The target was an unannotated protein from Rhodoluna, and the sequence used may represent just one of its domains.

Target sequence: MSAADLLKQLEGKGLKLAIAESLTGGMLCSELVSVAGASNVVLGSVVAYQTGLKASALGVNPQLLESNGAVDPEVAVQMAEGIRSRMSLQLLLATDRVIGVSTTGVAGPDEQDGKPVGTVFIAVAGVHGVKVWEEHFSGNRAAIRNLSVSAAIAHIGEYLAR

The site combined a largely helical patch, bearing several acidic side chains, with a neighboring strand and nearby loops. The binder was an 80-residue helical minibinder.

Starting binder sequence: SAFVRMVNELYDAENDEDLERVARDFKRDYERYLREGHSDREITERIEELFRRFEESEDSDEKVALLRQIASAMYRLARS

Co-folded model of the target and the binder:
Amino acid sequence: MSAADLLKQLEGKGLKLAIAESLTGGMLCSELVSVAGASNVVLGSVVAYQTGLKASALGVNPQLLESNGAVDPEVAVQMAEGIRSRMSLQLLLATDRVIGVSTTGVAGPDEQDGKPVGTVFIAVAGVHGVKVWEEHFSGNRAAIRNLSVSAAIAHIGEYLAR
Amino acid sequence: SAFVRMVNELYDAENDEDLERVARDFKRDYERYLREGHSDREITERIEELFRRFEESEDSDEKVALLRQIASAMYRLARS
Repeated sequence: MSAADLLKQLEGKGLKLAIAESLTGGMLCSELVSVAGASNVVLGSVVAYQTGLKASALGVNPQLLESNGAVDPEVAVQMAEGIRSRMSLQLLLATDRVIGVSTTGVAGPDEQDGKPVGTVFIAVAGVHGVKVWEEHFSGNRAAIRNLSVSAAIAHIGEYLAR
Repeated sequence: SAFVRMVNELYDAENDEDLERVARDFKRDYERYLREGHSDREITERIEELFRRFEESEDSDEKVALLRQIASAMYRLARS
């Protein structure tokens, strides 16, 4: 699924997209905003690259971060839920019209939080609840980050197909 | 992971019958964790309270929220 196809589907459903990034470093938002008309759908991105910013900027539970680290499926879920609720509040949007997406994982070259390089969690949150994917990508740092962007776009599309 | 499976099973639930099935699946997982020796009293008491509230609830949205909290608490239990 391309960025353009995803944005067309979101716009056709009257949905907005809020983005929480870690390992992708803004690349997910960048891929989406490269499409003309993306401003009709994309609200923006918070790049919570430092672990503590997941708590302060996105509302991820600090005890969860302390015990499990940042590369964790519940952290991904809370990042997606947090960005969805916070951008809805700040932009005065009905939360049932907002999708949240998150990326957190190990791009390498070293493992992190007890997870091997290539472990990536992606979560999508919306009115129907939250879904989370665990990925195990191969390749170098750049490949893992690019695969994470492509997978996030595909997973938002899968979420919408419900 | 077990947490991913629990969250996604809950996401796939479309009606109250599905929510009851998810609750039964989570209870089986919980019983397995207890047999494996996961016994932190604070966490197990919390999980059992959440199951009681689920059984007493007549609100589907509340049931979803309770099951989501159970999944998080069981994830914490498995790592304790």

All structures were modeled rather than measured, so every effect on binding should be read as a prediction.

In the starting complex, the binder's first helix ran from target Pro73 and Glu74, past the strand residues Val130 to Val132, to Tyr159 and Arg162. Its fourth helix faced target Asn68, Asp72, Pro73, Glu74 and Glu81. Each variant was built on and compared with the best design so far, called the reference, which at first was the starting design.

## Variant 1: positions 3 and 11

Phe3Ser + Tyr11Glu was predicted to impair binding severely. In the reference's first helix, Phe3 rested on target Pro73 and Glu74, while Tyr11 lay against target His128 through Lys131, Tyr159 and Arg162. The variant could not be placed reliably on the target. Losing both aromatic rings plausibly removed too much packing surface.

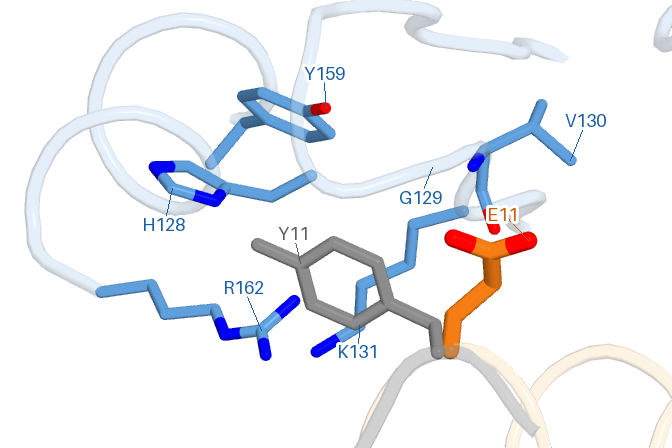
Tyr11Glu, overlaid on the reference pose beside target His128 through Lys131, Tyr159 and Arg162, with the old side chain gray, the new one orange and target residues blue. The close-ups each come from a single predicted structure, whose polar contacts are dashed; the text counts only contacts that most of the models share.

## Variant 2: positions 8 and 11

For Asn8Phe + Tyr11Glu, the prediction was greatly impaired binding. Binder Asn8 had touched target Lys131 and Val132 and hydrogen-bonded to the Val132 backbone, a bond that a phenylalanine side chain cannot make. No dependable arrangement of the complex emerged, so the new contacts were unknown.

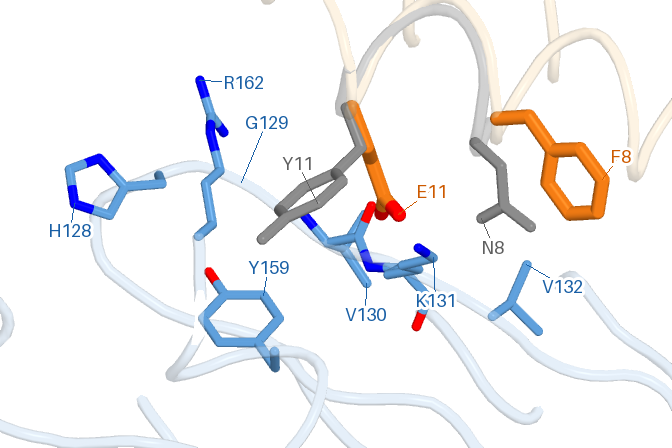
Asn8Phe + Tyr11Glu, overlaid on the reference pose near target His128 through Val132, Tyr159 and Arg162.

## Variant 3: position 11

Tyr11Glu alone was predicted to impair binding. The glutamate formed a salt bridge with target Arg162 and hydrogen bonds to the backbone of Gly129 and Val130, and binder Asp12 gained a salt bridge with target Lys131. However, both the packing against target Tyr159 and the hydrogen bond to its backbone disappeared. The new polar contacts probably could not repay the loss of the ring and the cost of partly burying a charge. The larger setbacks in variants 1 and 2 suggested that Phe3Ser and Asn8Phe had each added harm.

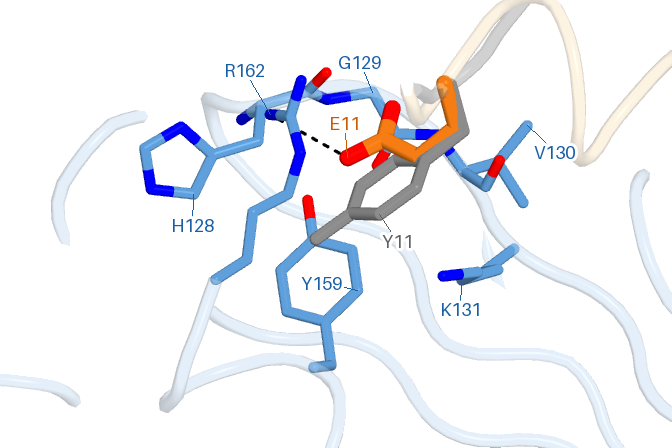
Tyr11Glu among target His128 through Lys131, Tyr159 and Arg162.

## Variant 4: position 68

In the binder's fourth helix, Arg68Trp was predicted to impair binding sharply. Arginine had formed a salt bridge with target Glu81, whereas tryptophan settled against target Val77 and Val130. Hydrophobic contact was apparently a poor substitute for the charge pair here.

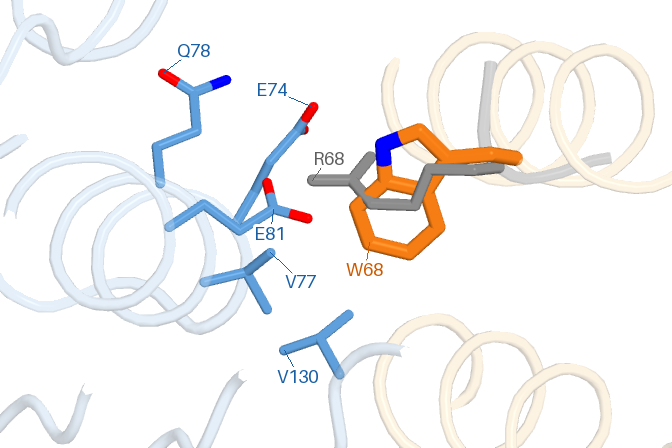
Arg68Trp with target Glu74, Val77, Gln78, Glu81 and Val130.

## Variant 5: positions 11 and 13

Tyr11Trp + Ala13Trp left predicted binding essentially unchanged and was not kept. Binder Trp11 covered the same target residues as tyrosine but lacked its hydrogen bonds to Tyr159 and Arg162. In the binder's adjoining loop, residue 13 still bonded to target Arg162 through its own backbone, and its much larger side chain found no new contact.

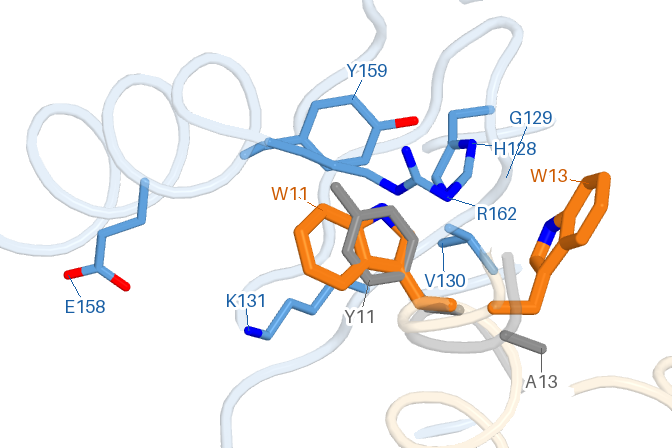
Tyr11Trp + Ala13Trp near target His128 through Lys131, Glu158, Tyr159 and Arg162.

## Variant 6: positions 3 and 11

Modeling indicated that Phe3Leu + Tyr11Ser would greatly impair binding. Leucine still met target Pro73 and Glu74. Serine hydrogen-bonded to target Arg162 and the backbone of His128 and Val130, and binder Asp12 again paired with target Lys131, but all of the tyrosine's packing was gone. That loss was a likely cause, although a cost from the smaller leucine could not be excluded.

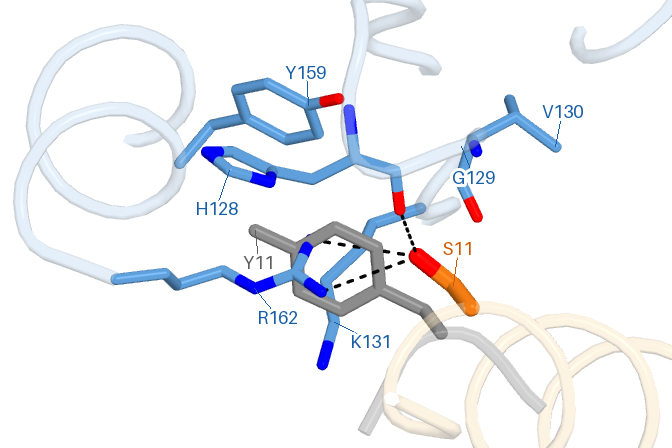
Tyr11Ser facing target His128 through Lys131, Tyr159 and Arg162.

## Variant 7: position 1

Ser1Gly made no appreciable difference to predicted binding, so the reference stood. The binder's first residue hydrogen-bonded to target Glu134 through its main chain. Glycine preserved that bond, which probably explained why the side chain was dispensable.

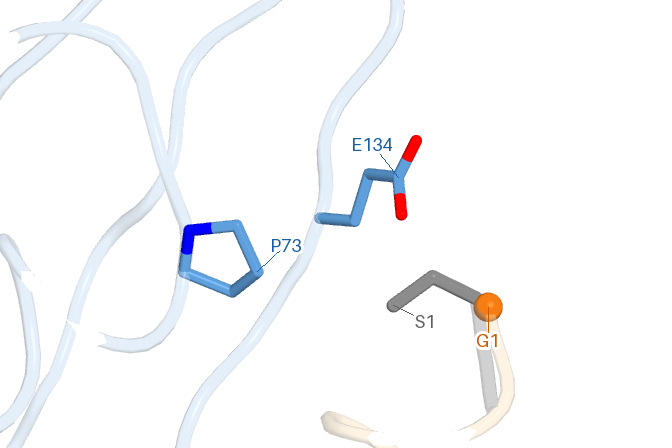
Ser1Gly beside target Pro73 and Glu134.

## Variant 8: position 3

The single replacement Phe3Arg was predicted to impair binding heavily. Arginine stayed against target Pro73 and formed a salt bridge with Asp72, but left Glu74, and the binder shifted. Binder Val4 picked up target Phe121 and Glu134, while binder Val7 lost target Val130 and binder Tyr11 lost target His128. The phenyl ring seemed to help seat the entire first helix in a way that a complementary charge did not.

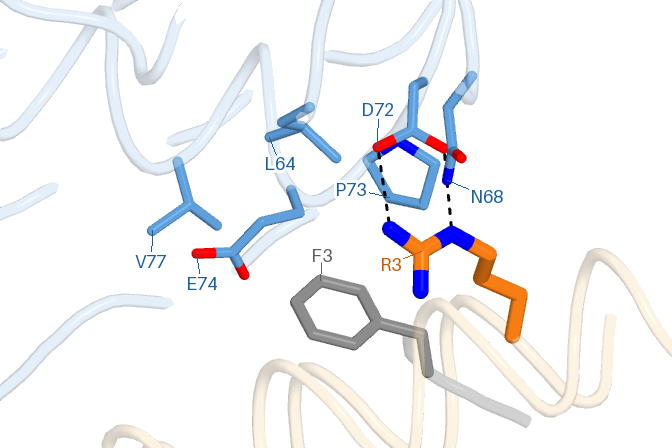
Phe3Arg with target Leu64, Asn68, Asp72, Pro73, Glu74 and Val77.

## Variant 9: position 11

On its own, Tyr11Trp was predicted to improve binding, and this variant became the reference. The indole lay against target Gly129, Val130, Lys131, Tyr159 and Arg162, without the tyrosine's hydrogen bonds or its contact with His128. Since it gained no new partner, the benefit may have come from a broader ring fitting the same surface more fully. By comparison, Ala13Trp appeared to have canceled this gain in variant 5.

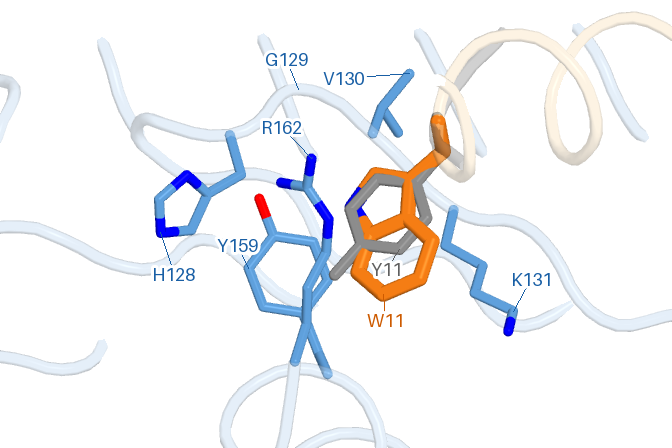
Tyr11Trp amid target His128 through Lys131, Tyr159 and Arg162.

## Variant 10: positions 33 and 75

Tyr33Leu + Tyr75His improved predicted binding, and both replacements joined Trp11 in the reference. Binder residue 33, in the second helix, had no lasting contact with the target in either form. In the fourth helix, His75 retained the tyrosine's packing against target Asp72, Pro73 and Glu74 and its hydrogen bond to Asp72, and added a bond to Asn68. A compact ring with two nitrogens may suit this polar patch, but neither replacement was tested alone, and Leu33 could have acted through the binder's fold.

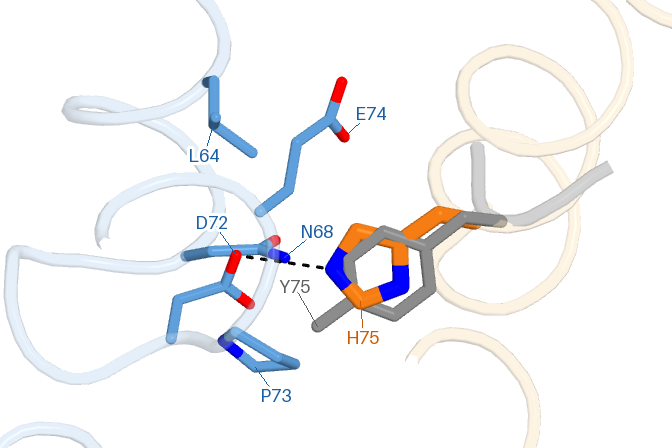
Tyr75His beside target Leu64, Asn68, Asp72, Pro73 and Glu74.

## Variant 11: positions 3 and 9

With Phe3Tyr + Glu9Ala, predicted binding stayed about level, and neither replacement was carried forward. Tyrosine sat on target Pro73 and Glu74 as phenylalanine had, consistent with the ring being the useful feature. Binder residue 9 did not steadily engage the target before or after.

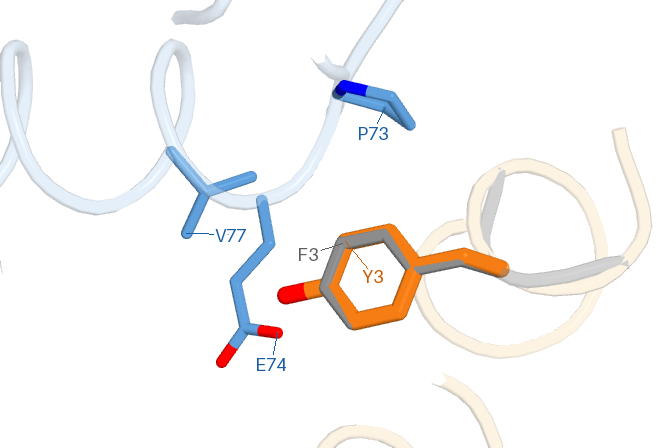
Phe3Tyr with target Pro73, Glu74 and Val77.

## Variant 12: positions 3 and 79

Phe3Tyr + Arg79Pro was predicted to be roughly neutral, leaving the reference in place. Tyrosine again preserved the ring's contacts. Binder Arg79 had hydrogen-bonded to target Ser67 and Asn68, whereas proline only grazed Asn68; elsewhere, binder Arg68 gained contact with target Val130. The lost bonds may have been worth little, and proline was probably tolerated because the helix ended so soon afterward.

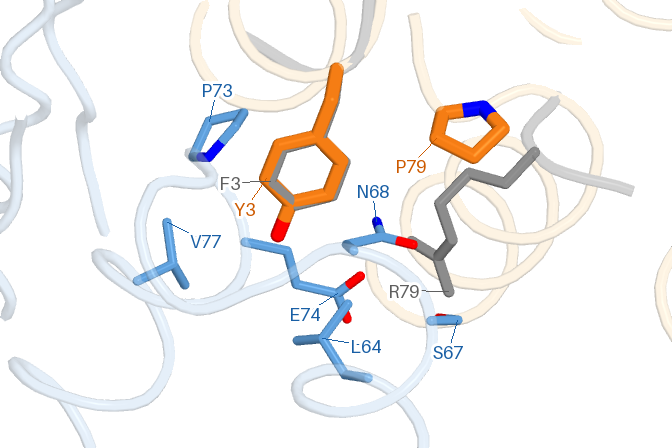
Phe3Tyr + Arg79Pro near target Ser67, Asn68, Pro73 and Glu74.

## Variant 13: positions 4 and 11

Together, Val4Gln + Trp11Tyr were predicted to impair binding strongly. Binder Val4 had spanned target Pro73 and Val132. Glutamine kept only Val132, and binder Asn8 stopped packing against that same residue. Tyr11 matched the contacts of Trp11, which in this reference included target His128 and a main-chain hydrogen bond to Arg162. Restoring tyrosine reversed an earlier gain, and a longer, polar side chain between nonpolar partners probably added to the cost.

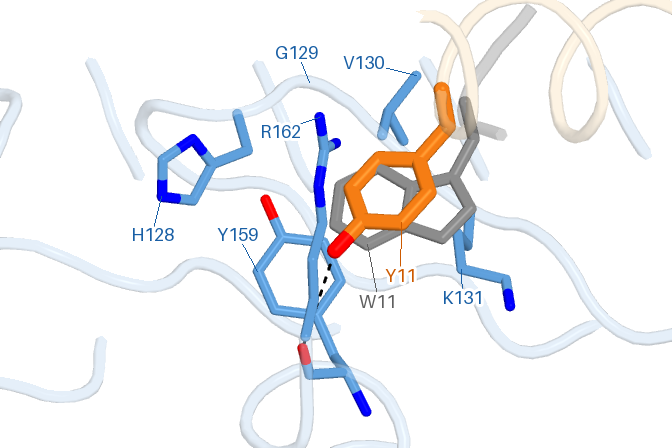
Trp11Tyr among target His128 through Lys131, Tyr159 and Arg162.

## Variant 14: positions 14 and 72

Glu14Leu + Ser72Thr was expected from the modeling to impair binding. Binder loop residue 14 merely brushed target Arg162 in both forms. In the fourth helix, Ser72 had hydrogen-bonded to target Glu74, while threonine only leaned against it. The missing bond offered the most direct explanation, though removing a negative charge near Arg162 could also have mattered.

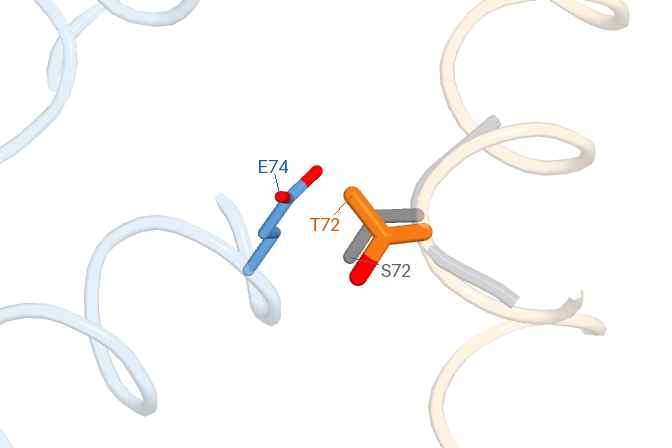
Ser72Thr next to target Glu74.

## Variant 15: positions 3 and 79

Phe3Lys + Arg79Gln severely impaired predicted binding. The binder had no well-defined position on the target, so its new contacts could not be read. Because binder position 79 had tolerated proline while position 3 had fared badly with arginine, suspicion fell mainly on the flexible, charged lysine replacing the ring that had covered target Pro73 and Glu74.

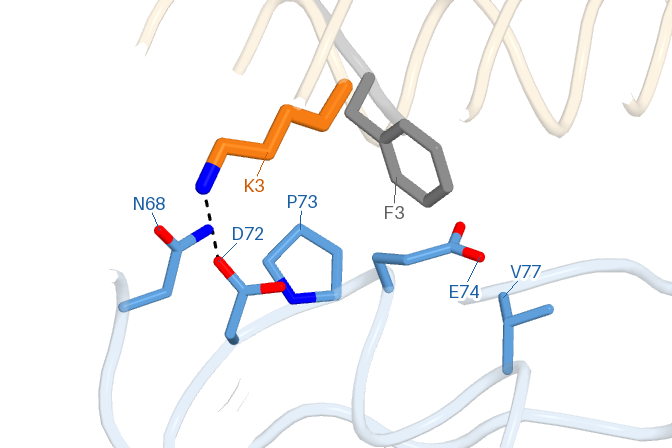
Phe3Lys, overlaid on the reference pose near target Asn68, Asp72, Pro73, Glu74 and Val77.

## Variant 16: positions 4 and 79

Val4Phe + Arg79Lys was predicted to impair binding by a wide margin. Phenylalanine kept target Val132 and reached Trp133, but lost Pro73. Lysine still touched target Asn68 without the arginine's hydrogen bonds. Since variant 12 had shed those bonds at little apparent cost, excess bulk at binder position 4 was the likelier problem.

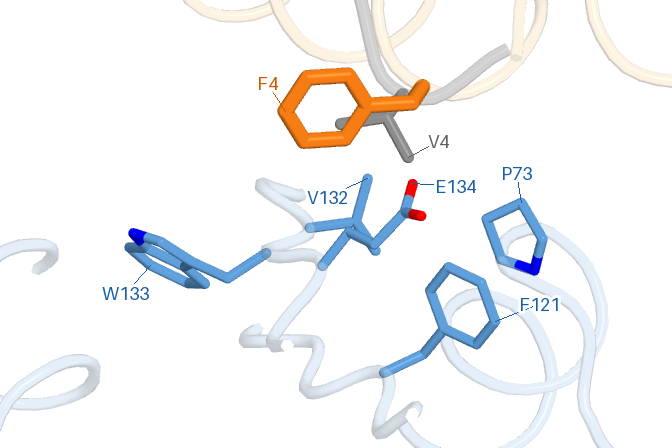
Val4Phe with target Pro73, Phe121, Val132, Trp133 and Glu134.

## Variant 17: positions 4 and 11

The prediction for Val4Phe + Trp11Met was greatly impaired binding. The modeled complex was too uncertain to explain the result through contacts. Phenylalanine may have fitted poorly between target Pro73 and Val132, and methionine lacked the flat face that tryptophan had offered to target Tyr159 and its neighbors, but their effects could not be separated.

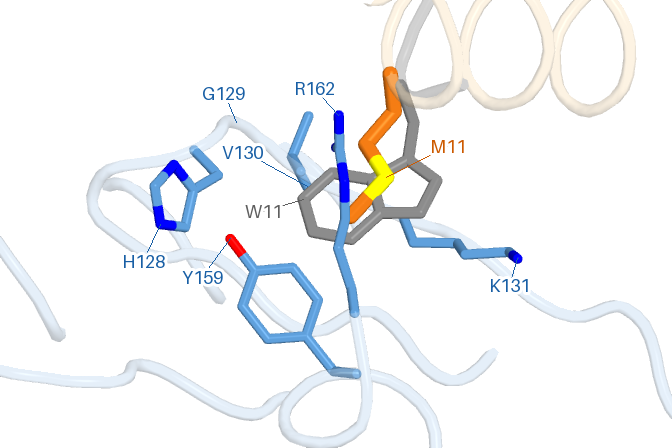
Trp11Met, overlaid on the reference pose beside target His128 through Lys131, Tyr159 and Arg162.

## The resulting design and the target's preferences

The best design overall was variant 10, carrying Tyr11Trp + Tyr33Leu + Tyr75His. These replacements were predicted to improve binding greatly over the start, and the interface was modeled with confidence.

Final binder sequence: SAFVRMVNELWDAENDEDLERVARDFKRDYERLLREGHSDREITERIEELFRRFEESEDSDEKVALLRQIASAMHRLARS

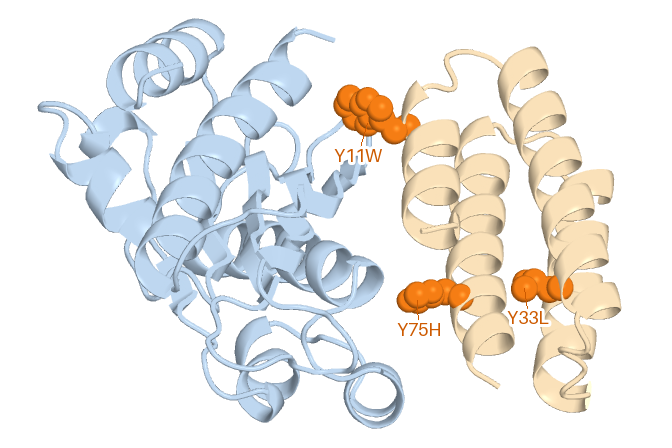
The whole final complex, with the target pale blue, the binder pale orange and the side chains that differ from the start as orange spheres.

On the binder's first helix, the predictions favored aromatic rings with compact residues between them. Position 3 did best with phenylalanine or tyrosine over target Pro73 and Glu74, and position 11 with tryptophan against target His128 through Lys131, Tyr159 and Arg162. Binder Val4, bridging target Pro73 and Val132, and binder Asn8, bonding to the Val132 backbone, appeared worth keeping, though both were only replaced in combinations. Binder Val7 also packed against the strand but was never varied.

On the fourth helix, the predictions favored polar partners: Arg68 for target Glu81 and, less certainly, Ser72 for target Glu74 and His75 for target Asn68 and Asp72. The gain with His75 was seen only alongside Leu33. Binder positions 1, 9 and 79 looked more permissive.

The clearest things to avoid were trading the rings at binder positions 3 and 11 for charged or small polar side chains, and giving up the Arg68 salt bridge for hydrophobic bulk. Enlarging position 4 was probably costly too. In these models, new hydrogen bonds and salt bridges did not make up for lost aromatic packing on the first helix.